Substitutions in a minibinder against McrC

The target is the 5-methylcytosine restriction system specificity protein McrC from Lachnospiraceae, possibly a single domain of it.

Target sequence: MSSGQYYSMESVYESYVAQQMKKVMSPEGWEFSSQDKGHYLFMEPRRQFALRPDIVMKRGERTVILDTKWKSLVDNERVNYGISQADMYQMYAYSKKYNTSEIGLLYPVNDEMRNHKPIRFESGDGTTVNLHFVDVDKIEESLQELKEMQ

Starting minibinder, 63 residues: MKKYLKDSKEQAKIAYKIFKKLFGEDIEKFRKAILSIPDTELTEAVLEVMEKEDPEAYKKFIR

Predicted structure:
């Protein structure tokens, strides 16, 4: 990271997680792209509203999109665990424009969520969003579940 | 309101860990990263974590 630039925690977290994810996943044969470019929400009258997923990984015909979110979730289903609805719109758009059902949101693990059962959302039309809680002290272990998910 | 303060303290611990992993013992990069955070409440919480967990590093930081 260059000194003298503004740091948001969102970008610091994103950069760190992407860096670690690349180290963990590249030996497994994944092609890795951060801040992916080339896809747009709309194509007419011209290509507009660019999509920029934090992480796109490809291996064979599998495409997995992961987005990092610097937010502490809460164990309260009635408020959707504190998940931003706008973030879910974005994940749905990624799924459709990248033609993949494999979407993940990477939140920092906190005490409240540490031992929570897996949380998964299904659109009913081919989009699946899984939540992953990353422990920055145990990055490789945290990402191992992603390596083994089907 | 109190939930935001609790969240800030947990986030500060995580942020400090990330900064240590990114910058190690390079105090100048550490200083720039911490001071560039626009969230003043988070910045203060990170400095409190540094003072508690790495007091020698904290002394160098405020020097």
């Amino acid at each position: 990271m260059s000194s003298g630039q503004y740091y948001s925690m969102e970008s610091v977290y994103e950069s760190y997680v992407a860096q670690q994810m690349k180290k963990v996943m590249s030996p497994e044969g994944w092609e890795f792209s951060s801040q992916d470019k080339g896809h747009y929400l709309f194509m007419e009258p011209r290509r507009q509203f660019a999509l920029r997923p934090d992480i796109v990984m490809k291996r064979g015909e599998r495409t997995v999109i992961l987005d990092t979110k610097w937010k502490s979730l809460v164990d309260n289903e009635r408020v959707n665990y504190g998940i931003s609805q706008a973030d879910m719109y974005q994940m749905y758009a990624y799924s459709k424009k990248y033609n993949t059902s494999e979407i993940g949101l990477l939140y920092p693990v906190n005490d409240e969520m540490r031992n929570h059962k897996p949380i998964r959302f299904e659109s009913g039309d081919g989009t699946t969003v899984n939540l992953h809680f990353v422990d920055v002290d145990k990055i490789e272990e945290s990402l191992q579940e992603l390596k083994e998910m089907q | 309101m109190k939930k935001y303060l609790k969240d800030s303290k947990e986030q500060a611990k995580i942020a400090y860990k990330i900064f240590k992993k990114l910058f190690g013992e390079d105090i100048e990069k550490f200083r720039k990263a911490i001071l560039s955070i626009p969230d003043t409440e988070l910045t203060e919480a990170v400095l409190e974590v540094m003072e508690k967990e790495d007091p020698e590093a904290y002394k160098k930081f405020i020097r």

All structures and binding effects here are computed rather than measured, so they may be mistaken.

p.Lys52Glu in the binder is predicted to leave binding about as it is. Position 52 lies in helix 3, and neither lysine nor glutamate makes a lasting contact with the target, which probably explains why a charge reversal matters so little. The starting design remains the parent sequence, the best so far, on which the next substitution is made.

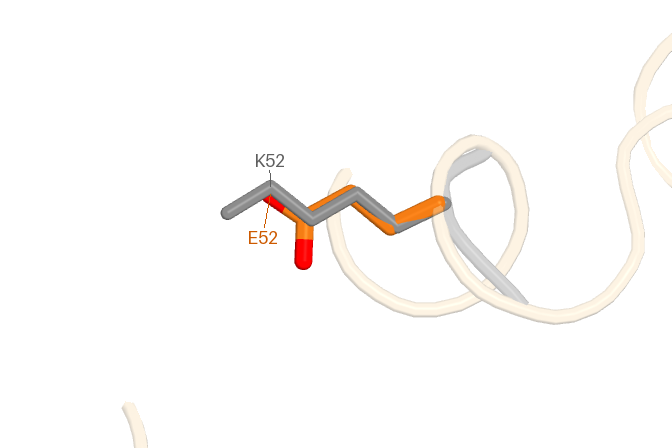
Close-up of p.Lys52Glu, with the old side chain gray and the new one orange; target residues, blue in these views, are too distant to appear here. Dashes in these pictures mark polar contacts in a single prediction; a bond that most other predictions lack is treated as absent in the text.

The p.Gln11Trp variant is expected to bind less tightly than the parent sequence. Gln11, in helix 1, rests against target Trp70, whereas the tryptophan variant cannot be placed reliably on the target. The rigid indole ring may be hard to accommodate, and glutamine stays.

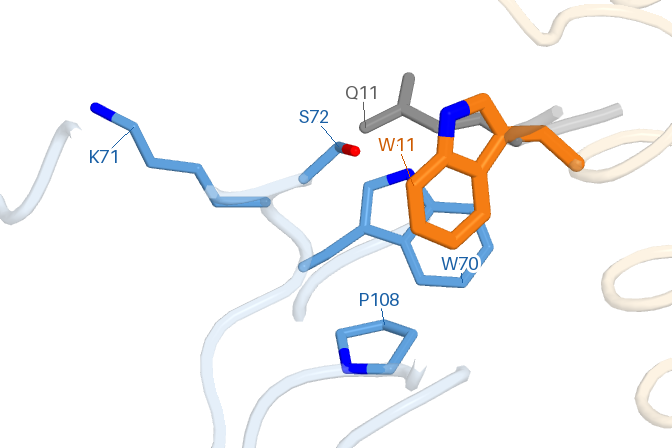
p.Gln11Trp with target Trp70, Lys71, Ser72 and Pro108.

Within the binder, p.Glu10Asn/p.Pro38Asp increases the predicted affinity. In helix 1, Glu10 hydrogen-bonds to the backbone of target Asp111 but brings two negative charges close together. Neutral Asn10 instead bonds to the backbone of target Val109 and lies against Asn110. In the loop after helix 2, Pro38 only grazes target Tyr7, while Asp38 contacts Tyr6 and Tyr7 and forms a main-chain hydrogen bond with Tyr7, as binder Ser36 now does too. Less repulsion and better backbone pairing could both help, but their shares cannot be separated. The double variant becomes the parent sequence.

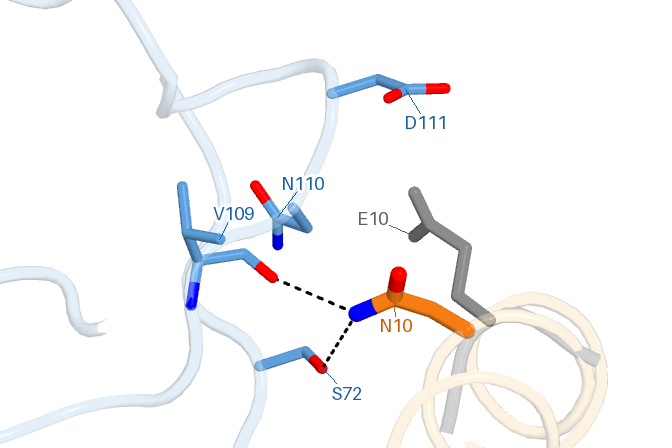
p.Glu10Asn with target Ser72, Val109, Asn110 and Asp111.

After p.Ser36Ile, the binder is predicted to bind more loosely. Ser36, in helix 2, lies against target Tyr7 and pairs with its backbone. Isoleucine gives no dependable model of the complex, perhaps because a side chain branched at the beta carbon crowds this close approach. Serine is retained.

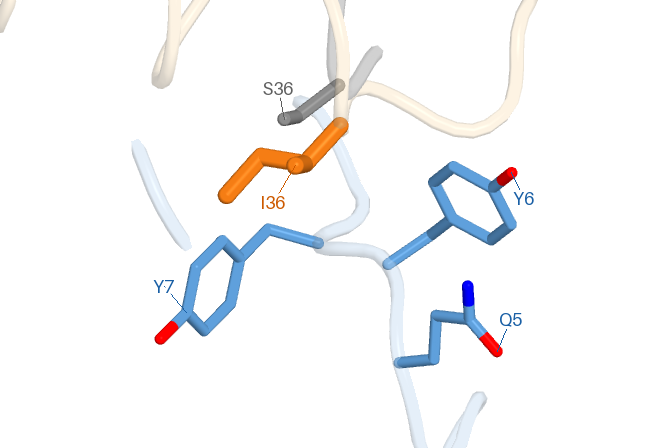
p.Ser36Ile with target Gln5, Tyr6 and Tyr7.

p.Ala15Arg in the binder greatly weakens predicted binding. Ala15, in helix 1, sets its methyl group against target Met9, and with arginine no convincing bound arrangement emerges. A long, charged side chain probably suits neither the space nor its nonpolar character, and the substitution is dropped.

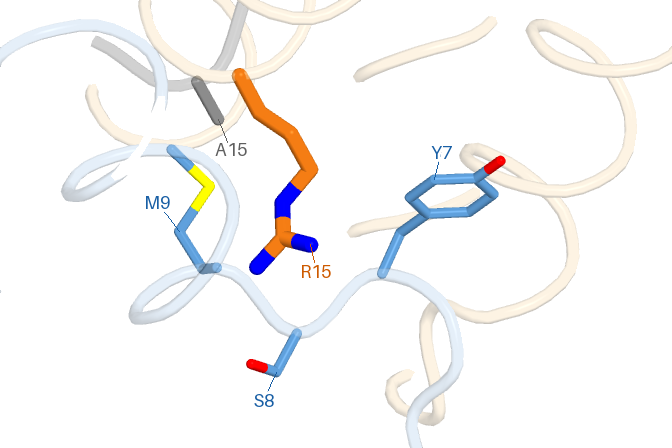
p.Ala15Arg with target Tyr7, Ser8 and Met9.

The p.Ser36Pro variant is expected to bind about as well as the parent sequence. Like serine, proline touches target Tyr7 and keeps the main-chain hydrogen bond, which it can do through its carbonyl despite having no amide hydrogen. Binder Ala33 and Ile37 gain contacts with that tyrosine, while Asp38 stops packing against it. The serine hydroxyl thus appears dispensable, but the parent sequence is unchanged.

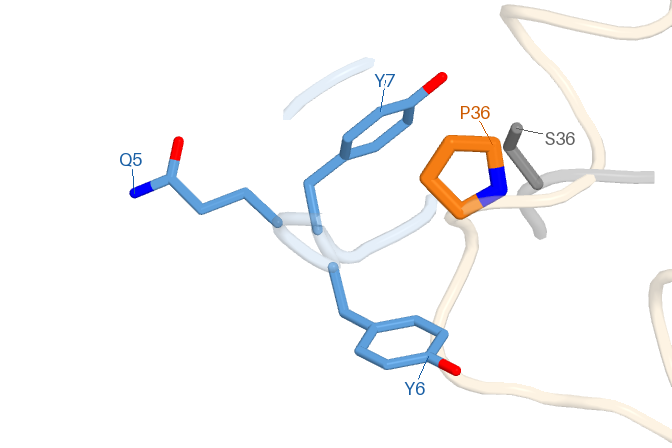
p.Ser36Pro with target Gln5, Tyr6 and Tyr7.

Within the binder, p.Leu22Met does not appreciably alter the computed affinity. Both hydrophobic side chains reach from helix 1 to target Tyr16, although in the variant binder Ile14 and Lys17 lose contact with target Val136. Leucine stays in the parent sequence.

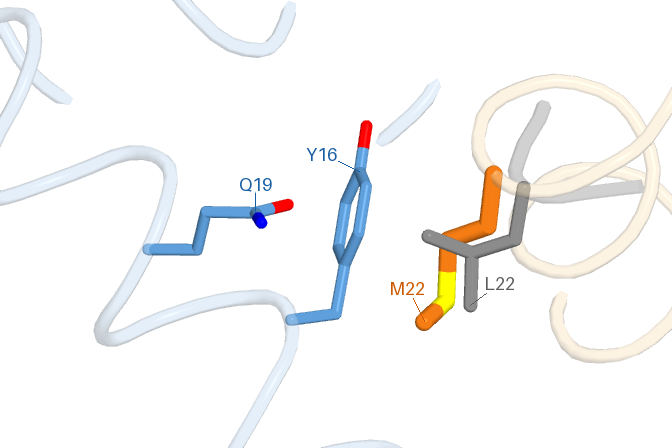
p.Leu22Met with target Tyr16 and Gln19.

After p.Ala15Tyr, the binder is predicted to bind far more loosely. The snug helix 1 contact between alanine and target Met9 gives way to a complex that cannot be modelled with confidence. Since an uncharged aromatic ring fares as poorly as arginine, size is the likely common problem. Alanine is kept.

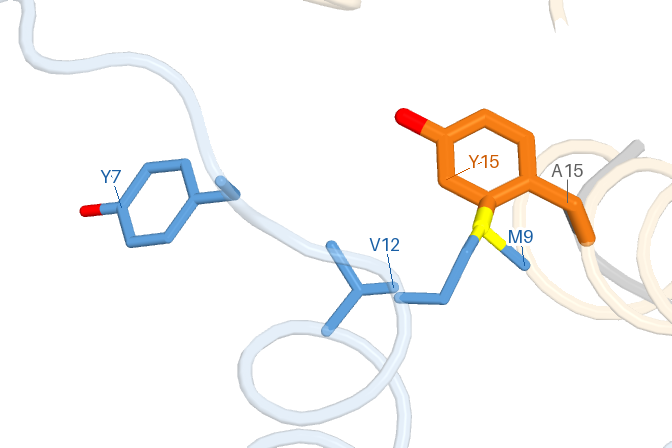
p.Ala15Tyr with target Tyr7, Met9 and Val12.

p.Ile18Val in the binder leaves predicted binding roughly as it is. From helix 1, Ile18 touches target Tyr16 and Val136, while valine, one carbon shorter, reaches only Tyr16. A slightly smaller nonpolar residue seems tolerable here, but it is not carried forward.

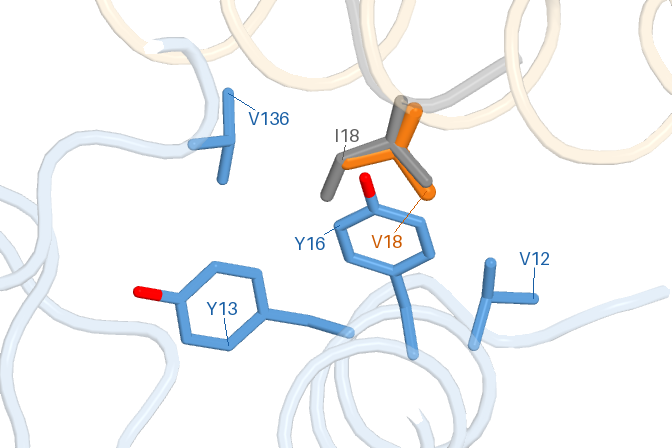
p.Ile18Val with target Val12, Tyr13, Tyr16 and Val136.

The p.Lys17Tyr/p.Asp38Phe variant is expected to bind much less tightly than the parent sequence. Lys17, in helix 1, lies against target Val136 and forms a salt bridge with Asp137, while binder Asp38 holds its loop against target Tyr6 and Tyr7. The variant has no reliable placement. Tyrosine cannot supply the positive charge, and phenylalanine may crowd the loop, but either or both could be responsible. Neither is kept.

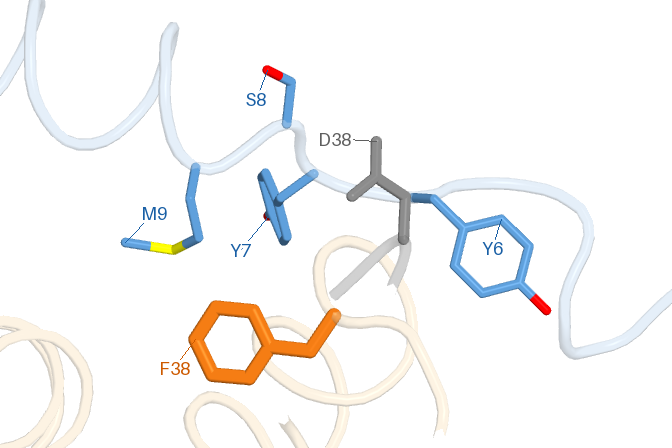
p.Asp38Phe, with the variant laid onto the pose of the parent sequence, beside target Tyr6, Tyr7, Ser8 and Met9.

Within the binder, p.Lys17His/p.Ser36Val sharply decreases the predicted affinity. How this variant would sit on the target is uncertain. Histidine is shorter than lysine and mostly neutral, making it a poor partner for target Asp137, and valine brings a beta branch next to target Tyr7, as isoleucine does. Both explanations are plausible, but the pair does not distinguish them. The parent sequence stands.

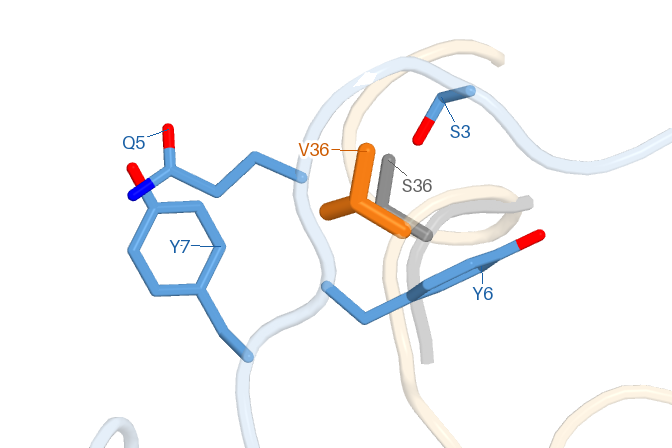
p.Ser36Val with target Ser3, Gln5, Tyr6 and Tyr7.

After p.Gln11Trp, now made in the parent sequence carrying Asn10 and Asp38, the binder is again predicted to bind more loosely. This time the complex can be modelled: tryptophan keeps glutamine's contact with target Trp70 and adds a hydrogen bond to Ser72. These contacts do not explain the decline, a reminder that an extra hydrogen bond need not be a net gain. Glutamine stays.

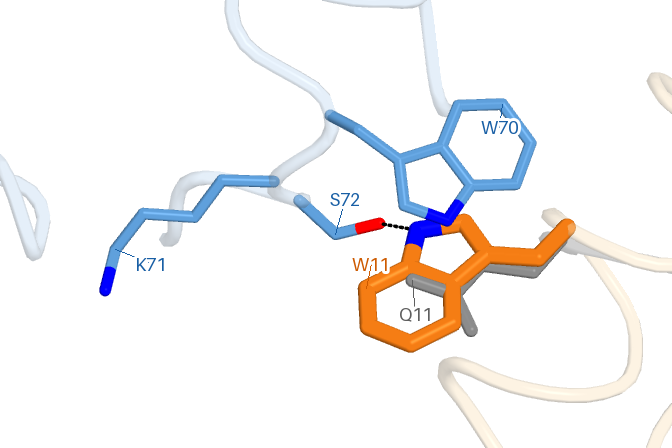
p.Gln11Trp with target Trp70, Lys71 and Ser72.

p.Gln11Met in the binder strengthens predicted binding. Where glutamine touches only target Trp70, methionine also reaches Lys71 and Pro108. Binder Lys3 gains a salt bridge to target Glu112 and binder Ala15 meets Trp70, although binder Asn10 and Ile14 lose their contacts with Asn110 and Pro108, respectively. A flexible, nonpolar chain probably follows this surface better than a polar amide or a rigid indole. Met11 enters the parent sequence.

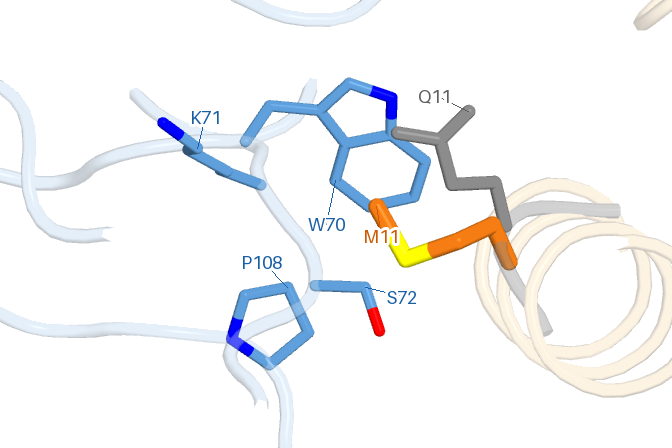
p.Gln11Met with target Trp70, Lys71, Ser72 and Pro108.

The p.Ile14Ala variant is expected to bind less tightly than the parent sequence. Ile14, in helix 1, spans target Trp70 and Val136, but alanine reaches only Trp70. Further along the helix, the Lys3 salt bridge, the contact of binder Asp7 with target Ser72 and the bond from Asn10 to target Val109 also disappear. The larger side chain may help seat the whole helix, and it is retained.

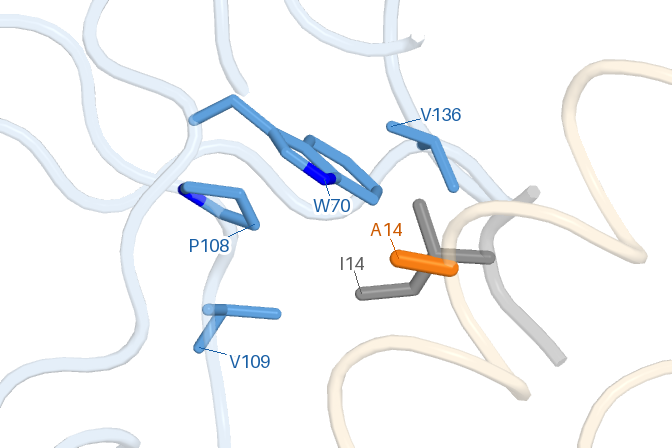
p.Ile14Ala with target Trp70, Pro108, Val109 and Val136.

Within the binder, p.Phe23Asp makes little difference to the computed affinity. Neither residue at this helix 1 position has a persistent target partner. Elsewhere, contacts are traded: binder Lys29 meets target Tyr7, for example, while the Lys3 salt bridge is lost. Such shifts seem to balance out, and the parent sequence keeps phenylalanine.

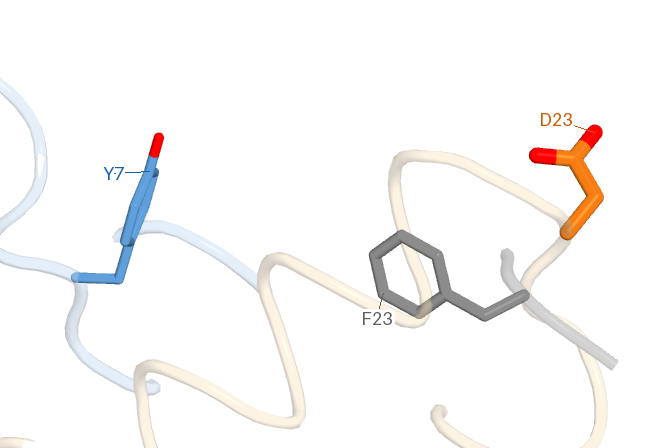
p.Phe23Asp with target Tyr7.

After p.Ile18Thr, the binder is predicted to bind much more loosely. Threonine keeps the contact with target Tyr16 and touches Met9, but both it and binder Ile14 lose Val136. A new salt bridge from binder Lys21 to target Asp137 does not compensate. Valine is similar in size, also loses Val136 and is tolerated in an earlier parent sequence, so the likely cost is a polar hydroxyl in a hydrophobic patch. Isoleucine stays.

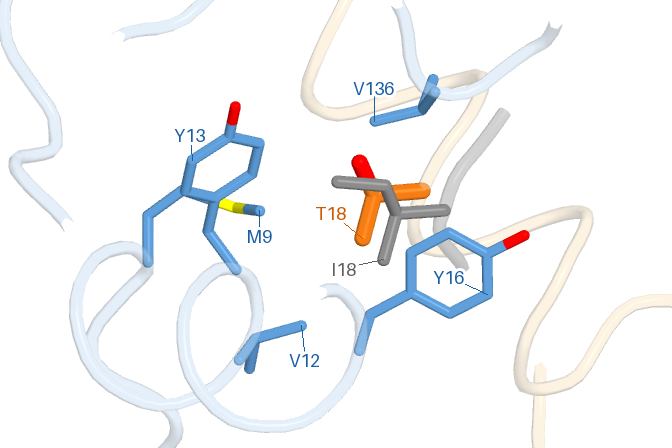
p.Ile18Thr with target Met9, Val12, Tyr13, Tyr16 and Val136.

p.Ile37Leu in the binder is predicted to strengthen binding. In the loop after helix 2, isoleucine merely brushes target Tyr6 and Tyr7, whereas leucine settles against Tyr7 and Met9. Binder Ile18 also gains contact with Met9, and binder Ala33 forms a backbone hydrogen bond to Tyr7. The two side chains are isomers, so shape is the probable cause, with leucine branching one carbon farther out. Leu37 joins the parent sequence.

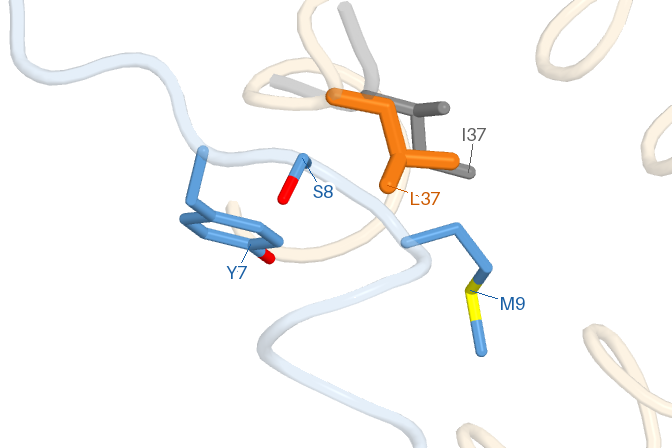
p.Ile37Leu with target Tyr7, Ser8 and Met9.

The p.Leu22Met variant, made now with Met11 and Leu37 present, is expected to bind more tightly than the parent sequence. Leucine and methionine both lie against target Tyr16, so the contacts offer no clear explanation. The same substitution is neutral in the earlier background, suggesting that its value depends on the rest of the interface. Met22 is carried forward.

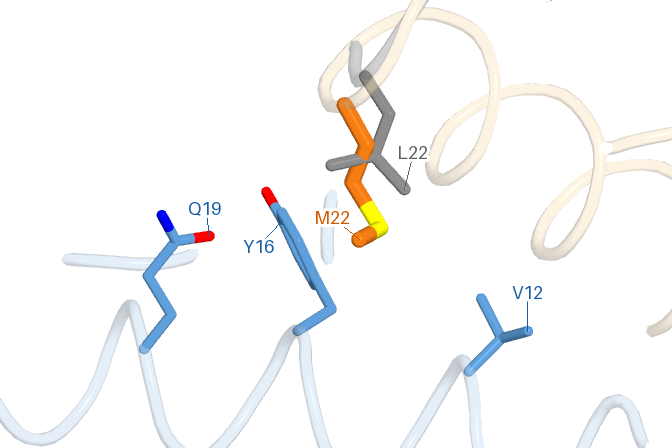
p.Leu22Met with target Val12, Tyr16 and Gln19.

Within the binder, p.Met11Gln decreases the predicted affinity. Methionine here contacts target Trp70, Lys71, Ser72 and Pro108, and the restored glutamine keeps only Trp70. The hydrogen bonds from binder Asp7 to target Ser72 and from binder Asn10 to target Val109 are lost too, as is the contact of binder Ala15 with Trp70. The reversal supports the case for methionine, which stays.

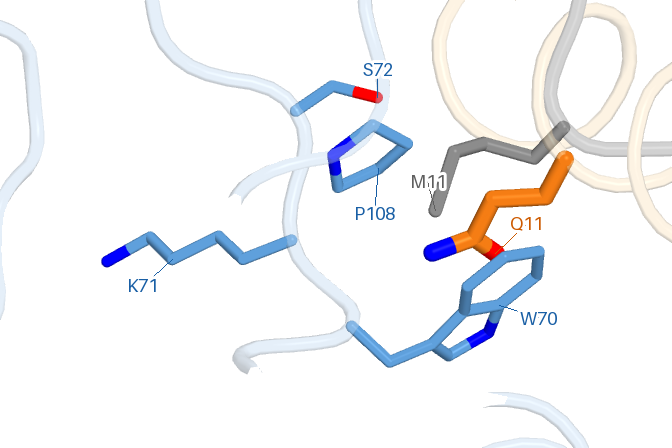
p.Met11Gln with target Trp70, Lys71, Ser72 and Pro108.

The best design overall carries p.Glu10Asn/p.Gln11Met/p.Leu22Met/p.Ile37Leu/p.Pro38Asp. It is predicted to bind far better than the starting design, and its interface is modelled with confidence.

Final sequence: MKKYLKDSKNMAKIAYKIFKKMFGEDIEKFRKAILSLDDTELTEAVLEVMEKEDPEAYKKFIR

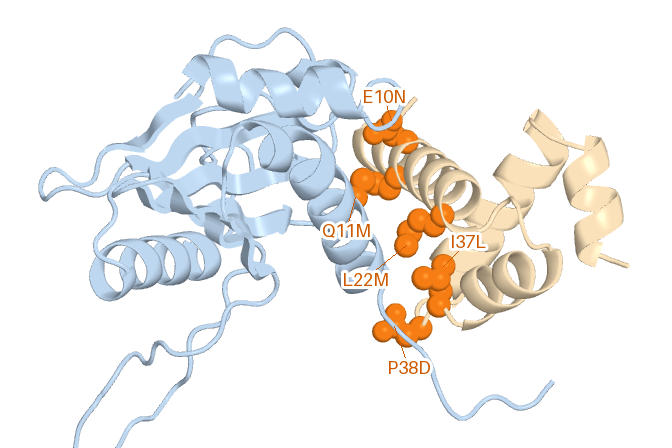
The whole final complex, with the target pale blue, the binder pale orange and the side chains that differ from the start as orange spheres.

The predictions favor a binder whose helix 1 presents a closely fitted nonpolar face. That means flexible methionine at position 11 against target Trp70 and Pro108, isoleucine at 14 between Trp70 and Val136, and small alanine at 15 against Met9. Position 18 suits isoleucine or valine beside target Tyr16, and methionine at 22 covers the same tyrosine with an advantage that depends on the background. Binder Phe19, never varied, adds contacts with target Met9 and Val12. Around this face, the models pair binder Lys3 and Lys17 with target Glu112 and Asp137, and binder Asn10 with the backbone of Val109, although none of these is tested alone.

The predictions also favor a second anchor on target Tyr7, with serine or proline at binder position 36 and aspartate at 38 making main-chain hydrogen bonds, and leucine at 37 reaching on to target Met9. They disfavor tryptophan at 11, shortening 14 to alanine, bulk at 15, polar threonine at 18 and beta branching at 36. Replacing Lys17 or putting an aromatic ring at 38 also looks risky, though that evidence comes only from paired substitutions.